Minibinder substitutions against ribosomal RNA small subunit methyltransferase E

This site on ribosomal RNA small subunit methyltransferase E presents a mixed surface of strands and loops. A binder has to satisfy exposed backbone groups and cover aliphatic side chains while accommodating the acidic and basic residues among them.

Target sequence: MVRVLRLKTGERIVLGDGAGYDAEGAITSFGKNEIEVVLEKKRKNECEPSRRVILYVAVLKRENFEYAAMKATEAGVAEIRPLVTARTVKTGLNLERLRKIVKEAAEQSGRGVIPGVSEPRPFAEAVQDAKKHSASLFFSTEARAKDISVEPCAADATVGVFIGPEGGWTREEEEEASRAGFVLSSLGSLTLRAETAALVSVYLAVHGKV

Starting 70-residue minibinder: MSDDFPGEPRSADDLEAYFSSPAPGDLPPVGFRLVDPTIRSVSIRGDVATLDVVLSDGRVRRFVLRRARR

Co-folded model of the target and the binder:
């Protein structure tokens, strides 16, 4: 455990609760089956992500959706909620296979909590569900879309991230998202494939400032 | 008071309580002893370790251990 990190007695460490506080201290001793530490400075995380990010992503072609789920898991997503949208072509998913992929990605990336993957839901239902979150980012190529911005210090915030199908959103879907108070958001001037947008948007939402 | 482990190491439950207090700042040093099997699992990525710690009531809590920056 401590040997794998190559820590030694007297080395300064930070121990975090993963939520809102870090404590600085030192390793005072360690052995085969134990580690002893002293903690002395507790402080609130400056900009540590405590944010739960829920990815609402349109069902894509199987390989692309699997890629999106895998990479979103590596990027720190809390839940993956597939959508059926107006321009969604493929509507079926193998949830057992997806959950296996997500589990393996979480284990490989060192996550202790495996993200959930829900049944696909209609877009309108997902919009109503996401209204309950602290914020929802609706990723669009609309000229009015703003660069991503999420307040980085919102403790325990839940943030929705909406990624459309290969064919994009309809105008009516964009209007529905806007009426729901979602932030029309952009990932820059380049057009990203949906599975790429899912990875990038989740990463930015988890960290809240990149 | 700067004494570390005056003969009574604090448990995983005490570590949970330490972080549950919202009092930031310079605090008196407090020593903790993390013992297998209280540490249920360790996940390492780069120079960061994620520790799943089992509390006496069976709950599992996650802590993140890393080297301090200067």
């Amino acid at each position: 455990m401590v040997r794998v990190l190559r820590l030694k007695t007297g080395e300064r460490i930070v121990l975090g609760d993963g939520a809102g506080y870090d404590a600085e201290g030192a390793i005072t001793s360690f052995g085969k089956n134990e580690i002893e530490v002293v903690l002395e400075k507790k402080r609130k995380n400056e900009c540590e992500p405590s944010r739960r990010v829920i990815l609402y992503v349109a069902v894509l072609k199987r390989e692309n959706f699997e890629y999106a789920a895998m990479k979103a898991t590596e990027a720190g997503v809390a839940e993956i909620r597939p959508l059926v949208t107006a321009r969604t072509v493929k509507t079926g998913l193998n949830l057992e296979r997806l959950r296996k992929i997500v589990k393996e990605a979480a284990e490989q990336s060192g996550r202790g909590v495996i993200p959930g993957v829900s049944e696909p839901r209609p877009f309108a239902e997902a919009v109503q569900d996401a209204k309950k979150h602290s914020a929802s980012l609706f990723f669009s190529t609309e000229a009015r879309a703003k660069d991503i911005s999420v307040e980085p210090c919102a403790a325990d915030a839940t943030v929705g991230v909406f990624i459309g199908p290969e064919g994009g959103w309809t105008r009516e879907e964009e209007e529905e998202a806007s009426r729901a108070g979602f932030v029309l958001s952009s990932l820059g001037s380049l057009t990203l494939r949906a599975e790429t947008a899912a990875l990038v948007s989740v990463y930015l939402a988890v960290h809240g400032k990149v | 008071m700067s004494d570390d482990f005056p003969g009574e190491p604090r448990s995983a439950d005490d570590l949970e309580a330490y972080f549950s207090s919202p009092a930031p700042g310079d605090l008196p040093p407090v020593g903790f002893r993390l013992v297998d099997p209280t540490i249920r699992s360790v996940s390492i990525r780069g120079d960061v370790a994620t520790l799943d710690v089992v509390l006496s009531d069976g709950r599992v809590r996650r802590f993140v251990l890393r080297r301090a920056r200067r």

In the starting model, the binder's first strand paired with target I35 to L39 and its fourth with target V14 to G16, while its helix lay against target L15, A23 and L39. All structures and changes in binding came from computation, not experiment. Each candidate was made from the baseline, the best design up to that point. Residues belong to the binder unless marked as the target's.

1. I44P+A68L raised computed binding and became the baseline. In its loop, L68 kept the backbone hydrogen bond to target R12 and extended its packing from target R12 and I13 to V14 and E24. P44 gave up the isoleucine's contacts with target V4 and L5. The leucine's wider coverage may have outweighed that loss, although neither substitution was tried alone.

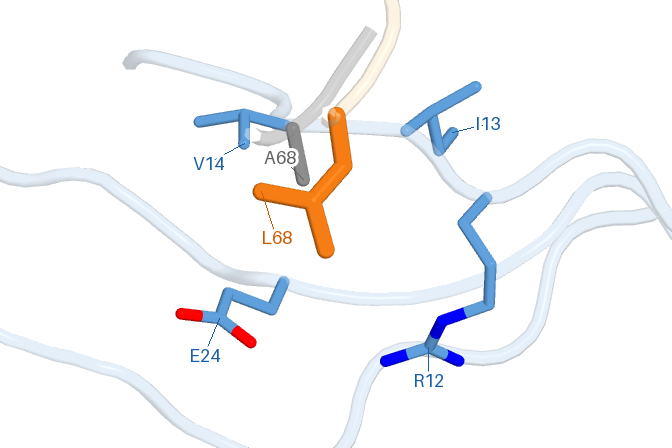
A68L beside target R12, I13, V14 and E24, with the old side chain gray, the new one orange and target residues blue. Here and below, any dashes link polar atoms that lie close in one sampled model; a bond that most other predictions lack is treated as absent in the text.

2. A23D+G25Y+L34M+G46E left predicted affinity about level, so the baseline stood. On the first strand, M34 reproduced leucine's backbone bond and packing with target I35. Loop residue Y25 lost the glycine's backbone bond to target K42, perhaps offset by new contacts from F19 to target G16 and K42.

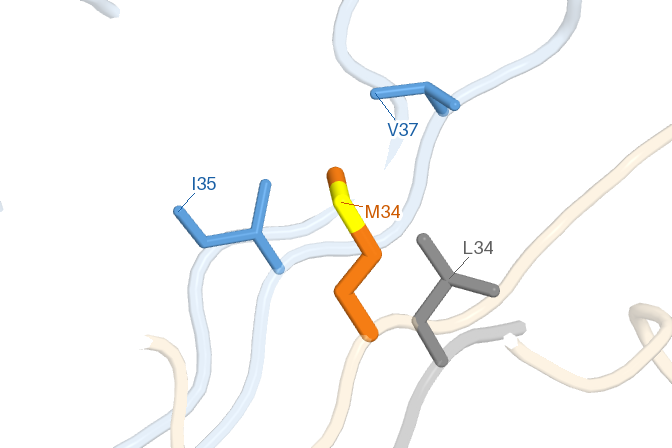
L34M with target I35 and V37.

3. P24V+I39L outperformed the baseline in silico and was carried forward. Loop residue P24 had only grazed target Y21, K42 and R43, whereas valine settled against all three, and neighbouring A23 gained a backbone hydrogen bond to target K42. On the second strand, residue 39 switched from target M1 to V4. A better-seated loop is a plausible, though unisolated, cause.

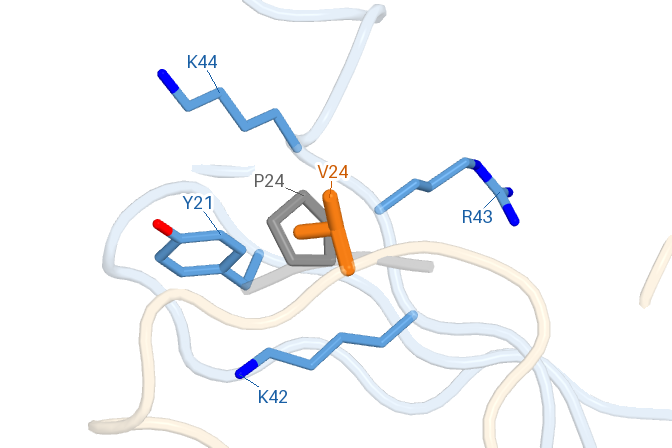
P24V with target Y21, K42, R43 and K44.

4. V48T+L65I made no appreciable difference to computed binding and was dropped. On the fourth strand, I65 retained target L7, I13 and L15 and also reached target I27, while third-strand T48 lost a marginal contact with target E107. The aliphatic patch seemed to accept either isomer at 65.

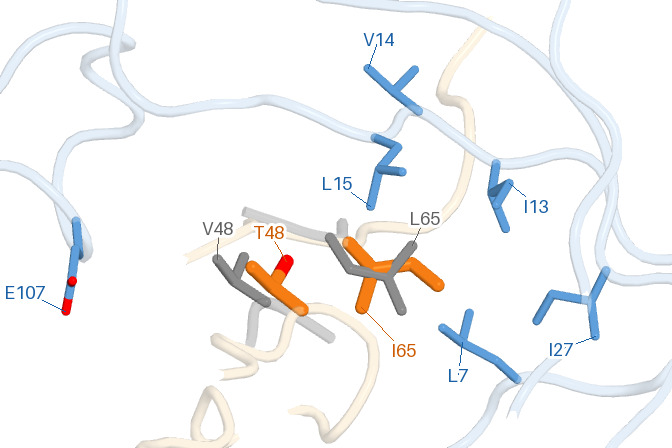
L65I+V48T with target L7, I13, L15, I27 and E107.

5. With L65I+R66Y, predicted affinity held steady and the baseline stayed. I65 touched the same residues as leucine had. Y66 kept the backbone bond and packing with target V14 but lost the salt bridge to target D22, suggesting that this charge pair was dispensable.

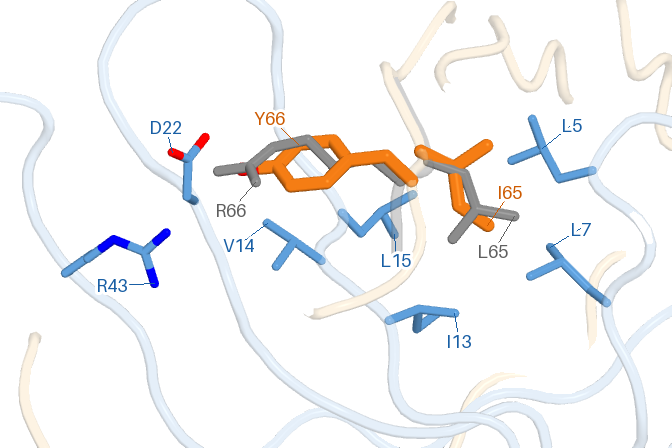
L65I+R66Y with target L7, I13, V14, L15 and D22.

6. L15W+G46E sent computed binding sharply down and was discarded. Helix residue W15 still lay against target L15, though with far more bulk. E46 lost the backbone bond between the loop glycine and target R6. G46E had been tolerated in candidate 2, whose baseline lacked that bond, so either its loss or crowding by tryptophan could have been responsible.

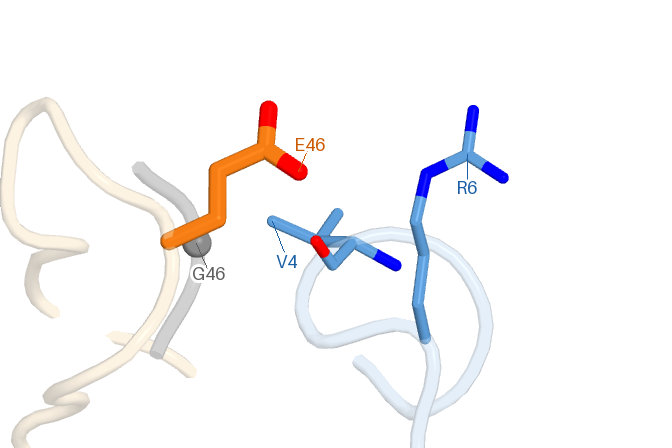
G46E with target V4 and R6.

7. F32S+L39Q was predicted to impair binding severely and was not kept. In the baseline, F32 had bonded to the backbone of target V37 and covered target L39, while binder L39 rested on target V4. The new complex could not be modelled reliably, so its contacts are unknown. Replacing two hydrophobic strand residues with polar ones may have undermined the interface or the binder's fold.

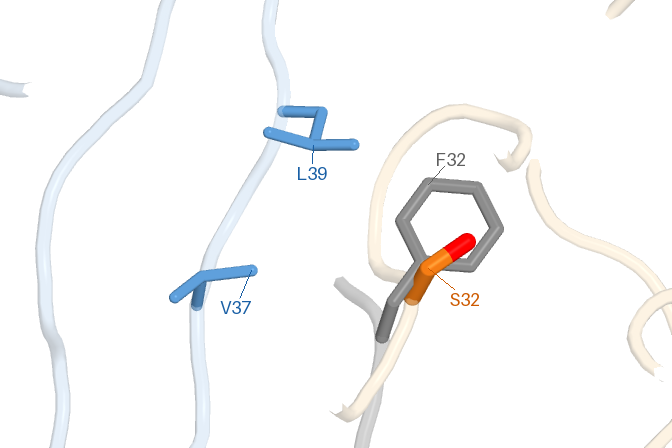
F32S with target V37 and L39.

8. P22K+S41D performed much like the baseline in silico and was set aside. Both loop positions were peripheral: K22 lost faint contacts with target Y21 and K42, and residue 41 brushed target K103 instead of E107. That probably explains why the new charges mattered little.

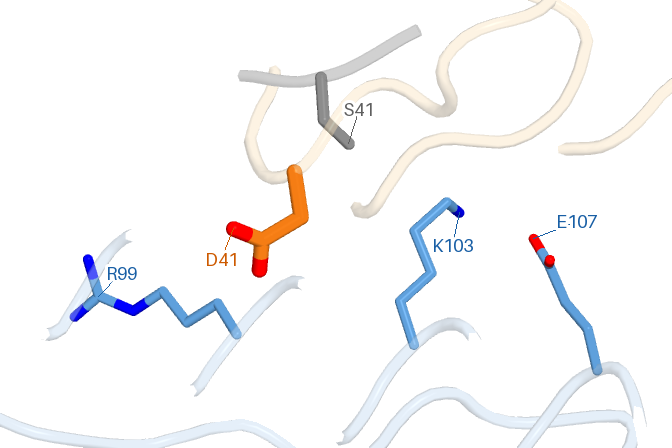
S41D with target R99, K103 and E107.

9. S20N+S41D+V48T+L65I had higher predicted affinity and became the baseline. I65 again reached target I27, but N20 had no stable target partner, and D41 and T48 only skimmed the surface. Elsewhere, F32 gained packing with target V37, L39 with target L5, and V42 with target R3. Three of these substitutions had appeared in neutral candidates, so the contacts did not single out a cause.

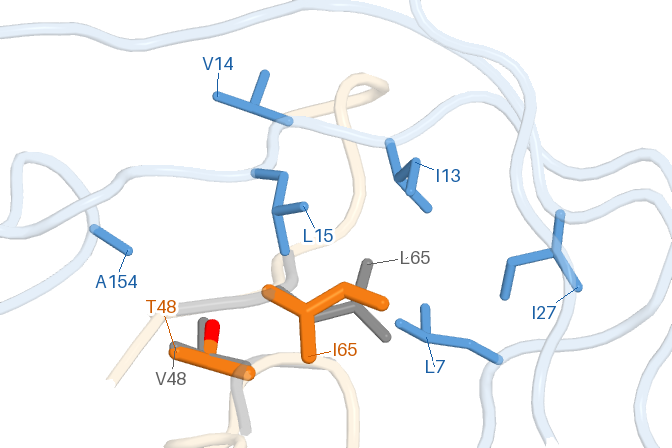
L65I+V48T with target L7, I13, L15 and I27.

10. L15M+V60I underperformed in silico and was dropped. M15 touched target L39 as well as target L15, and fourth-strand residue 60 stayed clear of the target, while R62 lost a hydrogen bond to the backbone of target S134. Flexible methionine may have fitted less snugly than leucine despite its reach, but the contacts gave no clear answer.

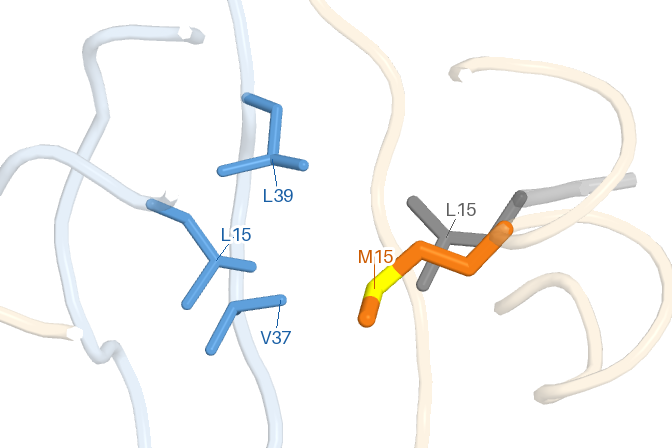
L15M with target L15, V37 and L39.

11. Y18W+L39I+R45M+S56D was predicted to improve binding, and all four were retained. In the helix, W18 preserved tyrosine's contacts with target L39 and K42 and added target A23. Nearby, F19 and S21 gained hydrogen bonds to target K42. The restored I39 still met target L5, M45 stayed marginal to target R6, and D56 made no lasting contact. The larger ring is therefore a likely contributor, though it was not tested separately.

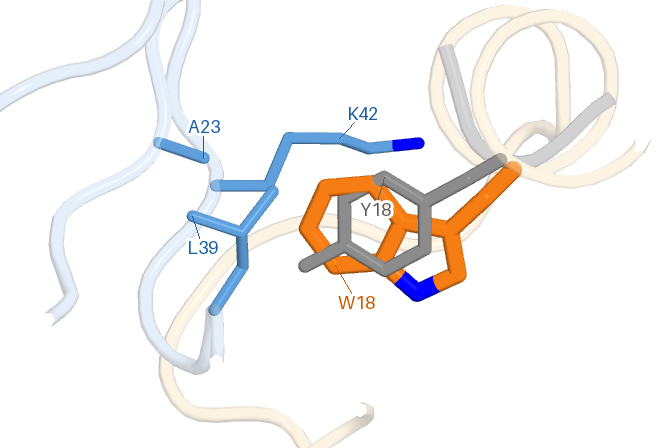
Y18W with target A23, L39 and K42.

12. After V35D+S43I, predicted affinity was much lower, and the baseline remained. D35 placed a first-strand carboxylate near target E34, which may have caused repulsion. Loop residue I43 exchanged serine's slight contact with target R3 for packing against target Q108. Meanwhile, F19 and L27 lost their packing with target K42, and I39 with target L5.

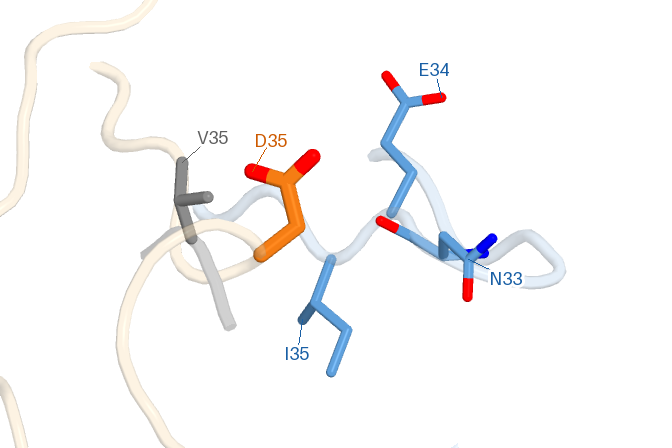
V35D with target N33, E34 and I35.

13. V35T+P44A+R61Y+V64A brought computed binding down and was not adopted. Fourth-strand Y61 lost arginine's hydrogen bond to the backbone of target D17, and A44 lost proline's contact with target R3. T35 remained peripheral and A64 kept its backbone bond to target G16, making positions 44 and 61 the more apparent suspects.

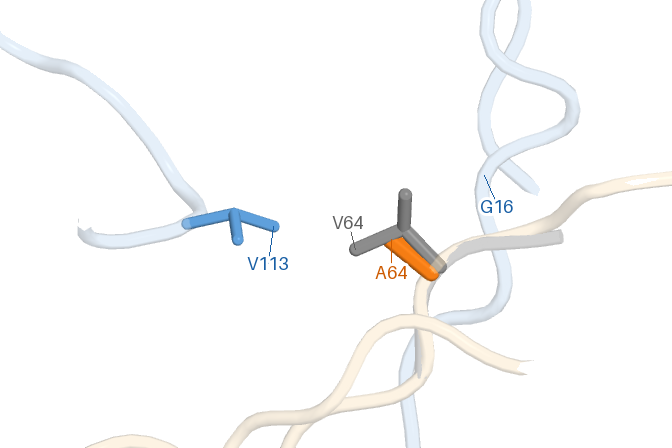
V64A with target G16 and V113.

14. L34P+L68M underperformed by a wide margin in silico and was discarded. M68 retained all of leucine's partners, but P34 lost the backbone bond to target I35, and the binder shifted on the target. Proline has no amide hydrogen and fits poorly in a paired strand, so it probably disrupted this edge, where methionine had been tolerated.

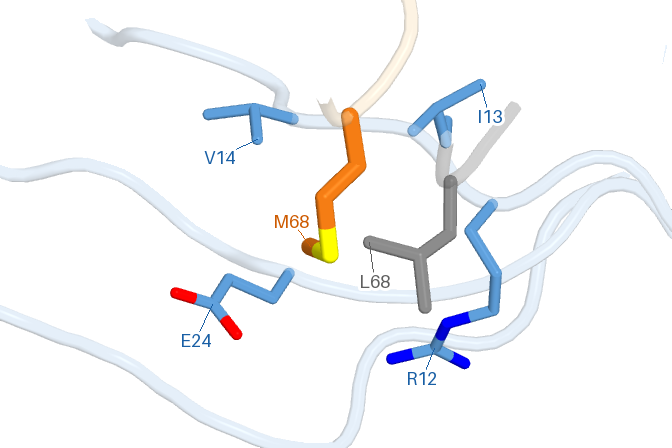
L68M with target R12, I13, V14 and E24.

15. For L15M+R61E+R66F+R67F, computed binding fell steeply, leaving the baseline in place. Replacing the three fourth-strand arginines removed the hydrogen bond to target D17 and the salt bridges to target D22 and E11. The binder moved, and new contacts from M15, F66 and F67 to target L39, Y203 and I13, respectively, did not compensate. Since R66 had been replaceable in candidate 5, the other substitutions seemed likelier causes.

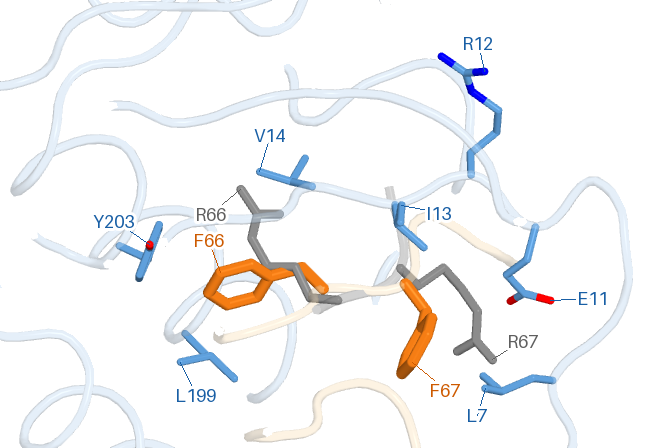
R66F+R67F with target L7, E11, I13, V14 and Y203.

16. F32L+M45Y gave far lower predicted affinity and was rejected. L32 kept its backbone bond to target V37 but packed there instead of on target L39, while Y45 remained marginal to target R6. The helix also lost packing against target L15 and K42. Together with candidate 7, this suggested that the phenyl ring helped seat both strand and helix.

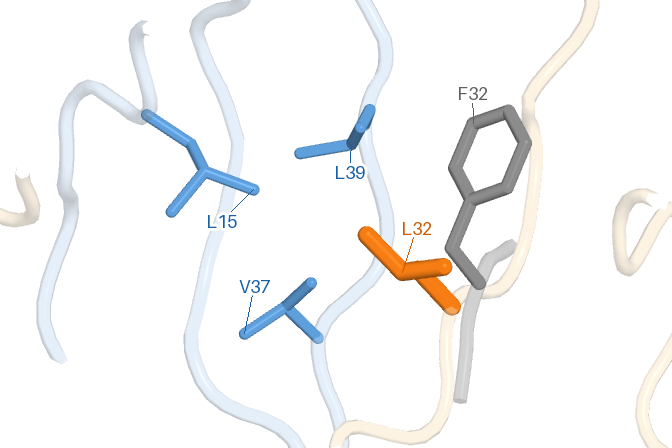
F32L with target L15, V37 and L39.

Candidate 11 was the best design overall, with a confidently modelled interface and much higher predicted affinity than the start. It carried Y18W+S20N+P24V+S41D+I44P+R45M+V48T+S56D+L65I+A68L.

Final sequence: MSDDFPGEPRSADDLEAWFNSPAVGDLPPVGFRLVDPTIRDVSPMGDTATLDVVLDDGRVRRFVIRRLRR

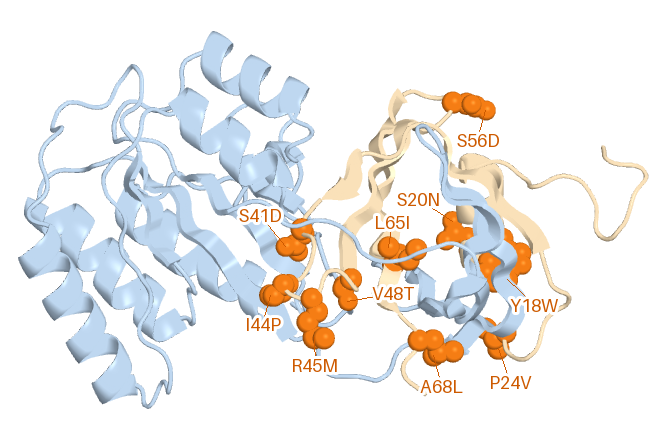
The final complex, with the target pale blue, the binder pale orange and side chains that differ from the start as orange spheres.

The predictions favored a binder that paired with both target strand edges, through the backbones of residues 30, 32 and 34 on one side and 64, 66 and 68 on the other. Around that framework they favored aromatic W18, F19 and F32 over target A23 and L39, leucine at 15, and leucine or isoleucine at 65 against target L15. In the loops, the preferred designs had V24 beside target Y21 and K42, and L68 across target R12 to V14. They also kept R61 near target D17 and R67 paired with target E11, whereas the charge at 66 appeared optional. Because substitutions always came in groups, the things to avoid are inferences: proline at 34, smaller or polar residues at 32, a polar residue at 39, methionine or tryptophan at 15, and acids at 35 or, once its backbone bonds to target R6, at 46.